# A nanobody against a DUF4160 protein

The surface this nanobody covers is mostly helical, with acidic side chains set among nonpolar ones and a strand and a loop alongside. It belongs to a DUF4160 domain-containing protein from Desulfovibrionaceae. Every structure and binding effect here is computed; none is measured.

Target: MGTIKRFGKVRLAVFGGEHGRAHFHLAGPGFQCSLDLETLEMLASDAPPAVLRQVREWARANHDVIMAAWEEWNE

Starting nanobody: QVQLQESGGGLVQAGGSLRLSCAASGSISSRNVMGWYRQAPGKQRELVAAISSKGGTYYANSVKGRFTISRDNAANTVYLQMNSLKPEDTAVYYCNVKDIANYENIPDYWGQGTQVTVSS

The predicted pose of the binder on its target:
């Protein structure tokens, strides 16, 4: 498991050995979810709306970092 | 420290092309991402395209099919071929390099920026 970014008590992580569409995970107090790497759409579960706005803003600006982590651990 | 030297910006008519280059000097890990951000007046800086040291690429939706990013790992140089330019591509373009040897602390480095102006 590789944490890429922390947003307070929320962490954004990319896992190794995964299949399917490139994606990343968020984990925080009372929630876990996954988002599509390319579109930033939620693939599974749910997250607080304020967290999603913050994460998506960061991810749009740092898509290169998330892409590189996926490439390293899943390709 | 890493220093970035950008070149290739300028004024071009809509439909035209430009090629940006950015050479990195100094010490960076073999695990890095090079890319281009742009910022138009009054707007936030946005990621345009990126390429990892392993060759993975990313493009913003607004530039897919028109821009091509490439790199020369031996020269630590990244290129952005910009075709079919539109007035909305007008911005200062910034070279960026991120050292991703340790994802918990990602040093990044920025060029001074090069102006791209696309006239209608």

Numbering runs sequentially along each chain, without an antibody scheme. Each mutant is built from, and compared with, the best design so far: the incumbent.

## CDR1 and CDR2 along the helix

Will R31M in CDR1, with A50K and T57M in CDR2, let the binder engage the target more strongly? No, far less strongly by prediction, and the starting design stays.

Originally, binder R31 forms a salt bridge with target E72, binder A50 rests against target D64, and binder T57 grazes target M67. The mutant cannot be placed reliably. A lost charge pair or a lysine crowded into alanine's space could be responsible, but their effects cannot be separated.

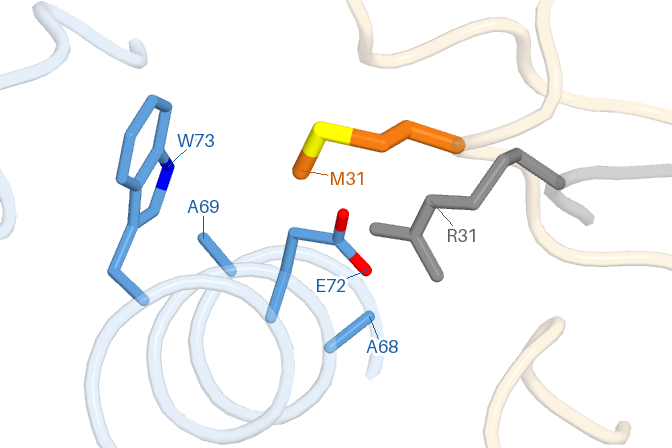
R31M near target A68, A69, E72 and W73, with the old side chain gray, the new one orange and target residues blue. Here and below, any dashes link polar atoms that lie close in one sampled model; some don't hold up in repeat predictions, and the text doesn't count them.

Suppose we can only afford mutants that improve binding: does S52T in CDR2 qualify? It does; predicted binding goes up, and this becomes the incumbent.

Threonine keeps serine's hydrogen bond to target E71 and adds packing against target A68 and E71. Binder Y58 also gains contact with target M67. The extra methyl group plausibly fills space without sacrificing the hydroxyl.

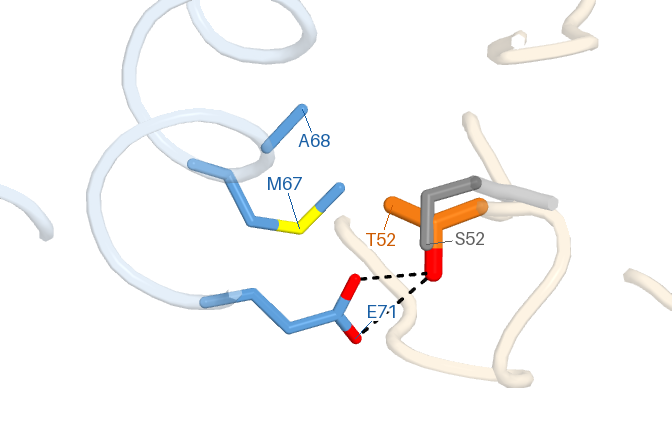
S52T with target M67, A68 and E71.

Do K54R and G56S in CDR2, with K98R in CDR3, favour binding or disfavour it? They are predicted to disfavour it, and the mutant is dropped.

Binder position 54 lies against target E71 either way. Serine at 56 hydrogen-bonds to that glutamate, as glycine's backbone does, and adds contact with target M67. Arginine at 98 keeps lysine's contacts with target D64 and V65 and gains a hydrogen bond to target N62. These contacts do not explain the decline.

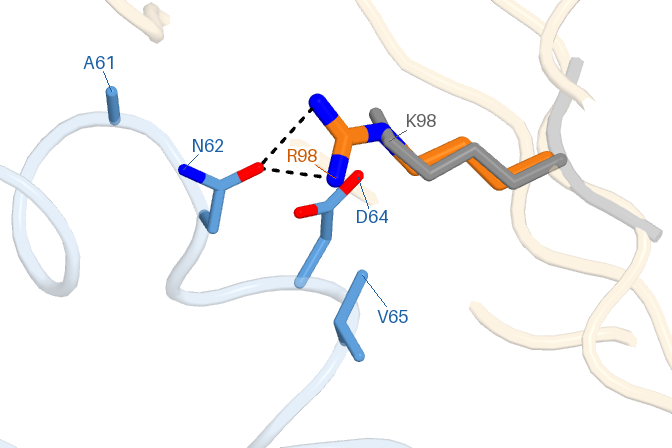
K98R with target A61, N62, D64 and V65.

How would you rate G56S alone: helpful, harmful or neutral? Neutral, in the prediction, so the incumbent stays.

Serine again touches target M67 and maintains a hydrogen bond to target E71, with no evident net benefit. The preceding decline therefore probably involves one or both arginines, or the combination.

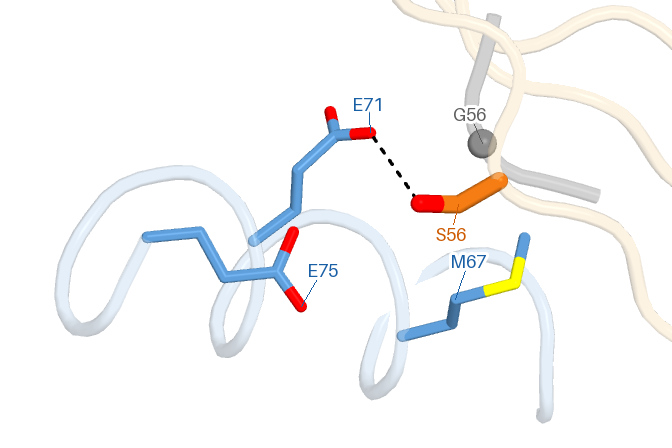
G56S with target M67, E71 and E75.

## CDR3 and the other loops

If A101P were made in CDR3, would binding suffer? Yes, modelled binding suffers, and alanine stays.

Neither side chain holds a lasting contact with the target, yet binder Y103 loses its packing against target V65. Proline restricts the backbone, so it may alter how the loop presents that tyrosine.

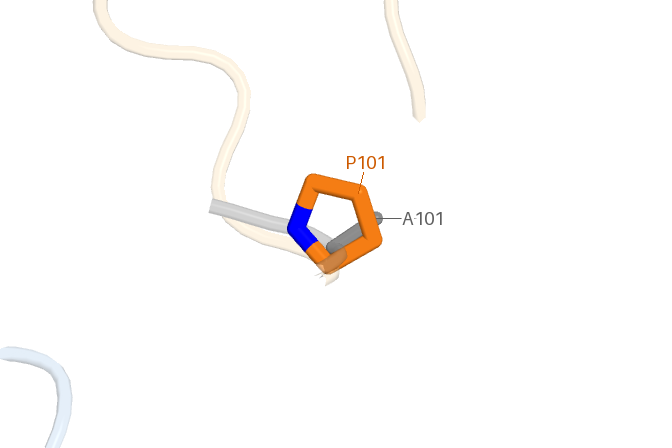
A101P, with no target residue close enough to draw.

Will G56P and T57K in CDR2, with Y103L in CDR3, make the binder engage more strongly? No, predicted engagement is far weaker, and none is kept.

In the incumbent, Y103 lies against target I4, V65, A69 and W73, and hydrogen-bonds to target E72 and the A69 backbone. Binder G56 bonds through its backbone to target E71, while binder T57 brushes target M67. No dependable bound arrangement emerges for the mutant. Leucine lacks tyrosine's ring and hydroxyl, proline lacks a backbone NH, and lysine adds length and charge; any could contribute.

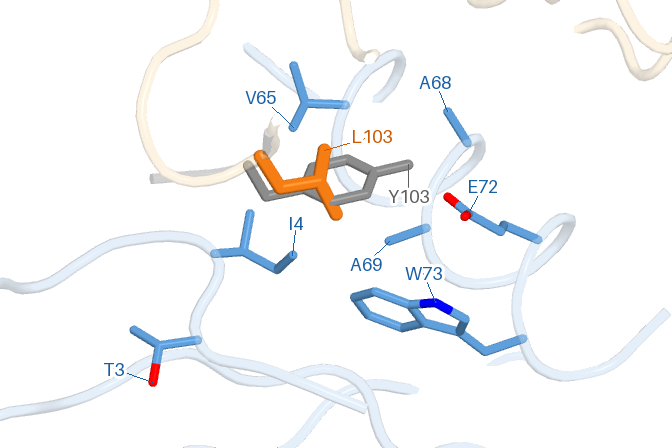
Y103L, laid onto the earlier design's pose, with target T3, I4, V65, A68, A69, E72 and W73.

## Around target D64, V65 and E72

If only improvements earn a place, does V33N in CDR1 get one? Yes; computed binding rises, and V33N joins S52T in the incumbent.

Valine simply rests against target D64. Asparagine keeps that contact and hydrogen-bonds to both the aspartate's side chain and its backbone. A polar partner for this charged residue apparently outweighs binder L47's lost contacts with target H63 and D64.

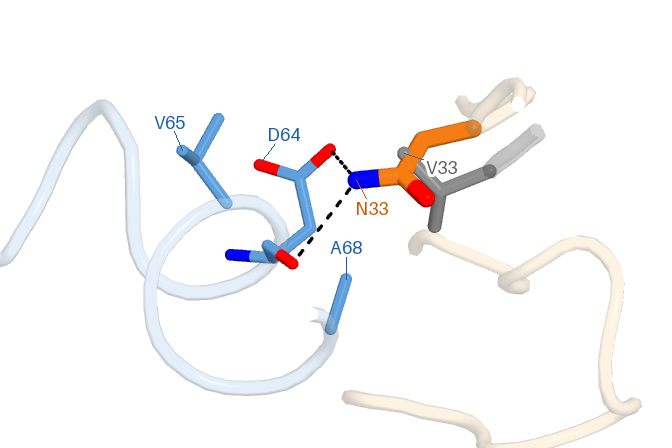
V33N with target D64, V65 and A68.

Does R31I in CDR1 favour binding or disfavour it? Neither, the prediction suggests, so arginine remains.

The salt bridge to target E72 gives way to a glancing touch. Elsewhere, binder K54 gains a hydrogen bond to the target's E71 backbone, and binder Y103 and E104 pick up target A68 and T3, respectively. Either these compensate, or the bridge contributes little.

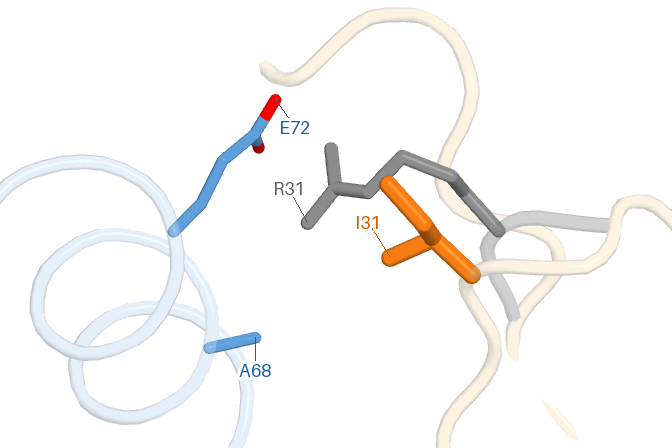
R31I with target A68 and E72.

What about I106L in CDR3: does it help, hurt or do neither? Its predicted effect is neutral, and it is not retained.

Both isomers lean on target V65, suggesting that this nonpolar contact tolerates either shape. New contacts from binder R31 and I100 to target A68 bring no apparent advantage.

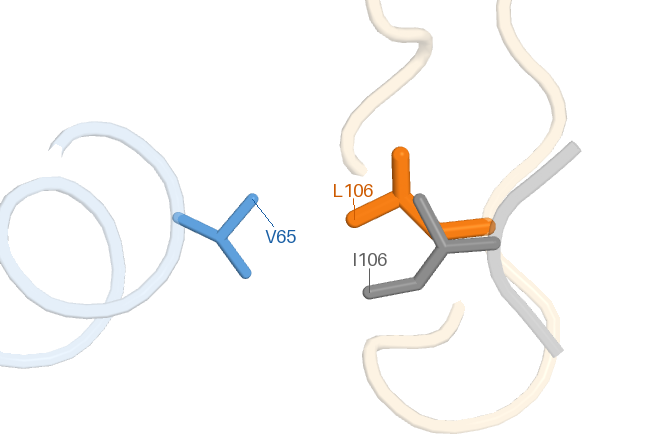
I106L with target V65.

Would binding suffer with R31T in CDR1? No, it is expected to hold steady, leaving the incumbent unchanged.

Threonine gives up the salt bridge to target E72 and makes no persistent contact of its own. With two different replacements tolerated, the bridge looks dispensable, perhaps because water competes for both charges.

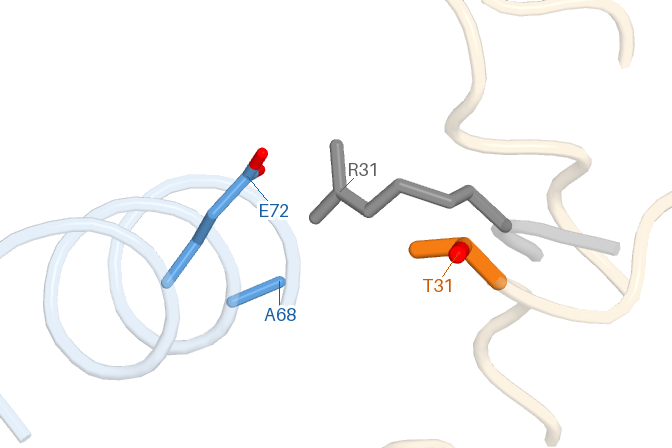
R31T with target A68 and E72.

## From target H63 to E71

Will Y58H in CDR2 let the binder hold the target more strongly? No, less strongly, as modelled, so tyrosine stays.

Tyrosine spans target H63 and M67. Histidine still touches H63 and adds a hydrogen bond to it, but loses the methionine. The new bond seems a poor exchange for that nonpolar contact.

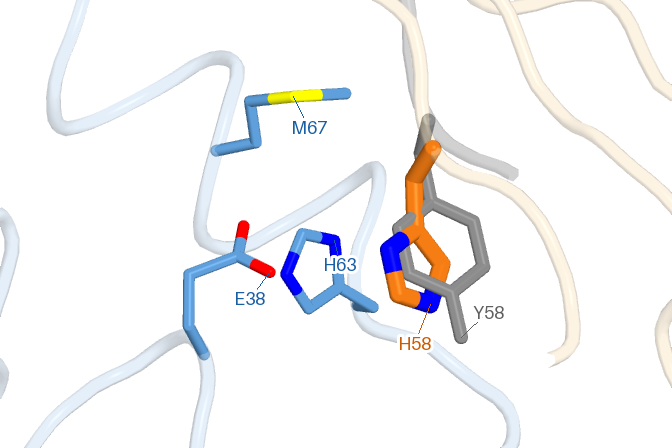
Y58H with target E38, H63 and M67.

On a budget reserved for better binders, does Y58S qualify? It does not; predicted binding goes down.

Serine touches target H63 and hydrogen-bonds to it and to the target's D64 backbone, but target M67 is again lost. Binder K98 also loses its packing and salt bridge with target D64, and binder framework residue Y37 loses its bond to the target's A61 backbone. Removing the ring may unsettle the wider interface.

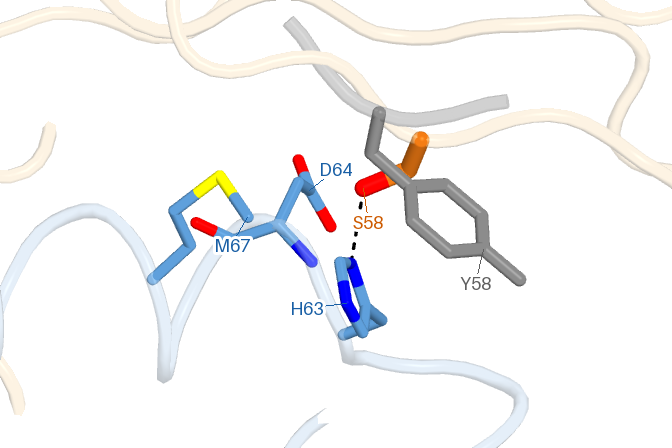
Y58S with target H63, D64 and M67.

Is K54E in CDR2 favourable or unfavourable for binding? Unfavourable, by prediction, and lysine is kept.

Lysine only skims target E71 and E72, but glutamate puts a negative charge close to E71. Repulsion is the likely cost: even a marginal contact feels its neighbours' charge.

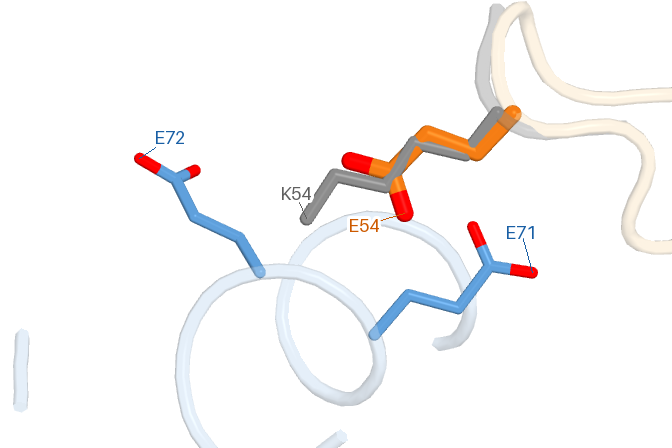
K54E with target E71 and E72.

Now rate K98R in CDR3 on its own: does it help, hurt or change nothing? It hurts predicted binding and is set aside.

Arginine preserves the salt bridge to target D64 and the contact with target V65, and adds a hydrogen bond to target N62. Packing against D64 disappears here, though it survives in the earlier triple mutant, which also declines. The bulkier guanidinium group may fit less well, but the contacts do not settle the cause.

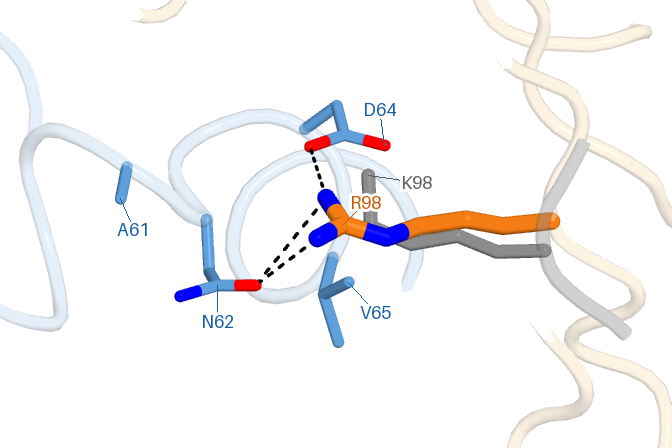
K98R alone, with target A61, N62, D64 and V65.

If we make Y58F in CDR2, does binding suffer? No, computed binding holds steady, and the incumbent stands.

Phenylalanine covers target H63 and M67 just as tyrosine does. Read alongside histidine and serine, this suggests that the six-membered ring matters and the hydroxyl is optional.

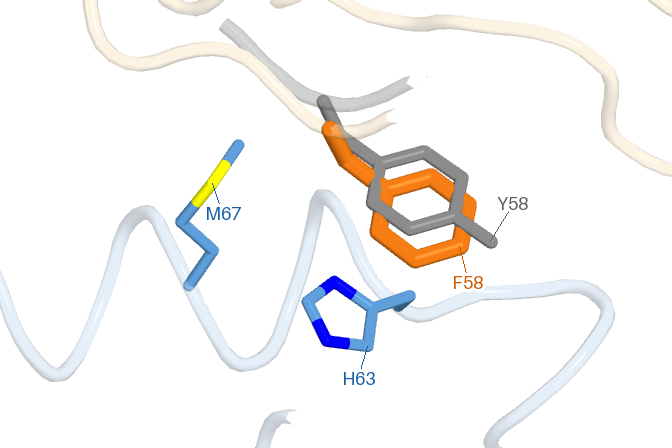
Y58F with target H63 and M67.

Will G56S and T57V in CDR2, with I106V in CDR3, let the binder engage more strongly? Yes, more strongly in the prediction, and all three enter the incumbent.

Serine adds contact with target M67 while maintaining a hydrogen bond to target E71. Valine at 57, like threonine, only brushes that methionine, and valine at 106 keeps isoleucine's contact with target V65. Binder Y103 trades target V65 for A68, and binder E104 meets target T3. G56S alone is neutral in an earlier incumbent, so the valines or the combination may matter, but no single substitution can claim the gain.

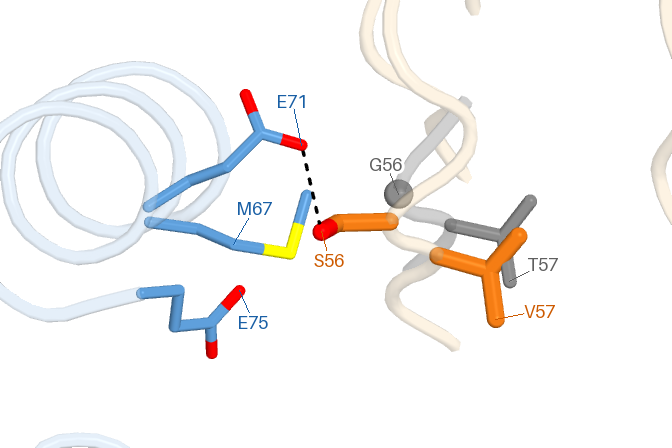
G56S and T57V with target M67, E71 and E75.

## The whole interface

The best design carries V33N, S52T, G56S, T57V and I106V. Its predicted binding is far better than the starting nanobody's, and its interface is modelled with confidence.

Final nanobody: QVQLQESGGGLVQAGGSLRLSCAASGSISSRNNMGWYRQAPGKQRELVAAITSKGSVYYANSVKGRFTISRDNAANTVYLQMNSLKPEDTAVYYCNVKDIANYENVPDYWGQGTQVTVSS

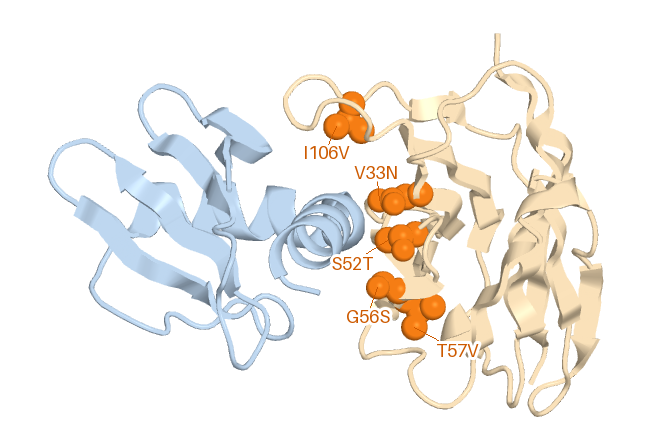
The final complex, with the target pale blue, the binder pale orange and side chains that differ from the start as orange spheres.

What, then, does this target want? The predictions favour compact hydrogen-bonding partners for its acidic residues: asparagine at binder position 33 for target D64, and threonine at 52 for target E71. They favour tyrosine or phenylalanine at binder 58, across target H63 and M67, and lysine over arginine at binder 98.

Binder Y103 reaches both the target's strand and its helix and looks worth preserving, although it is never changed alone. Binder 106 accepts several aliphatic side chains against target V65, and serine at 56 with valines at 57 and 106 is favoured as a set. Binder 31 can do without its charge.

The predictions argue against a negative charge at binder 54, smaller polar residues at 58 and proline at 101. They also advise against trusting a new hydrogen bond when it comes at the expense of existing packing, as it does at binder 58.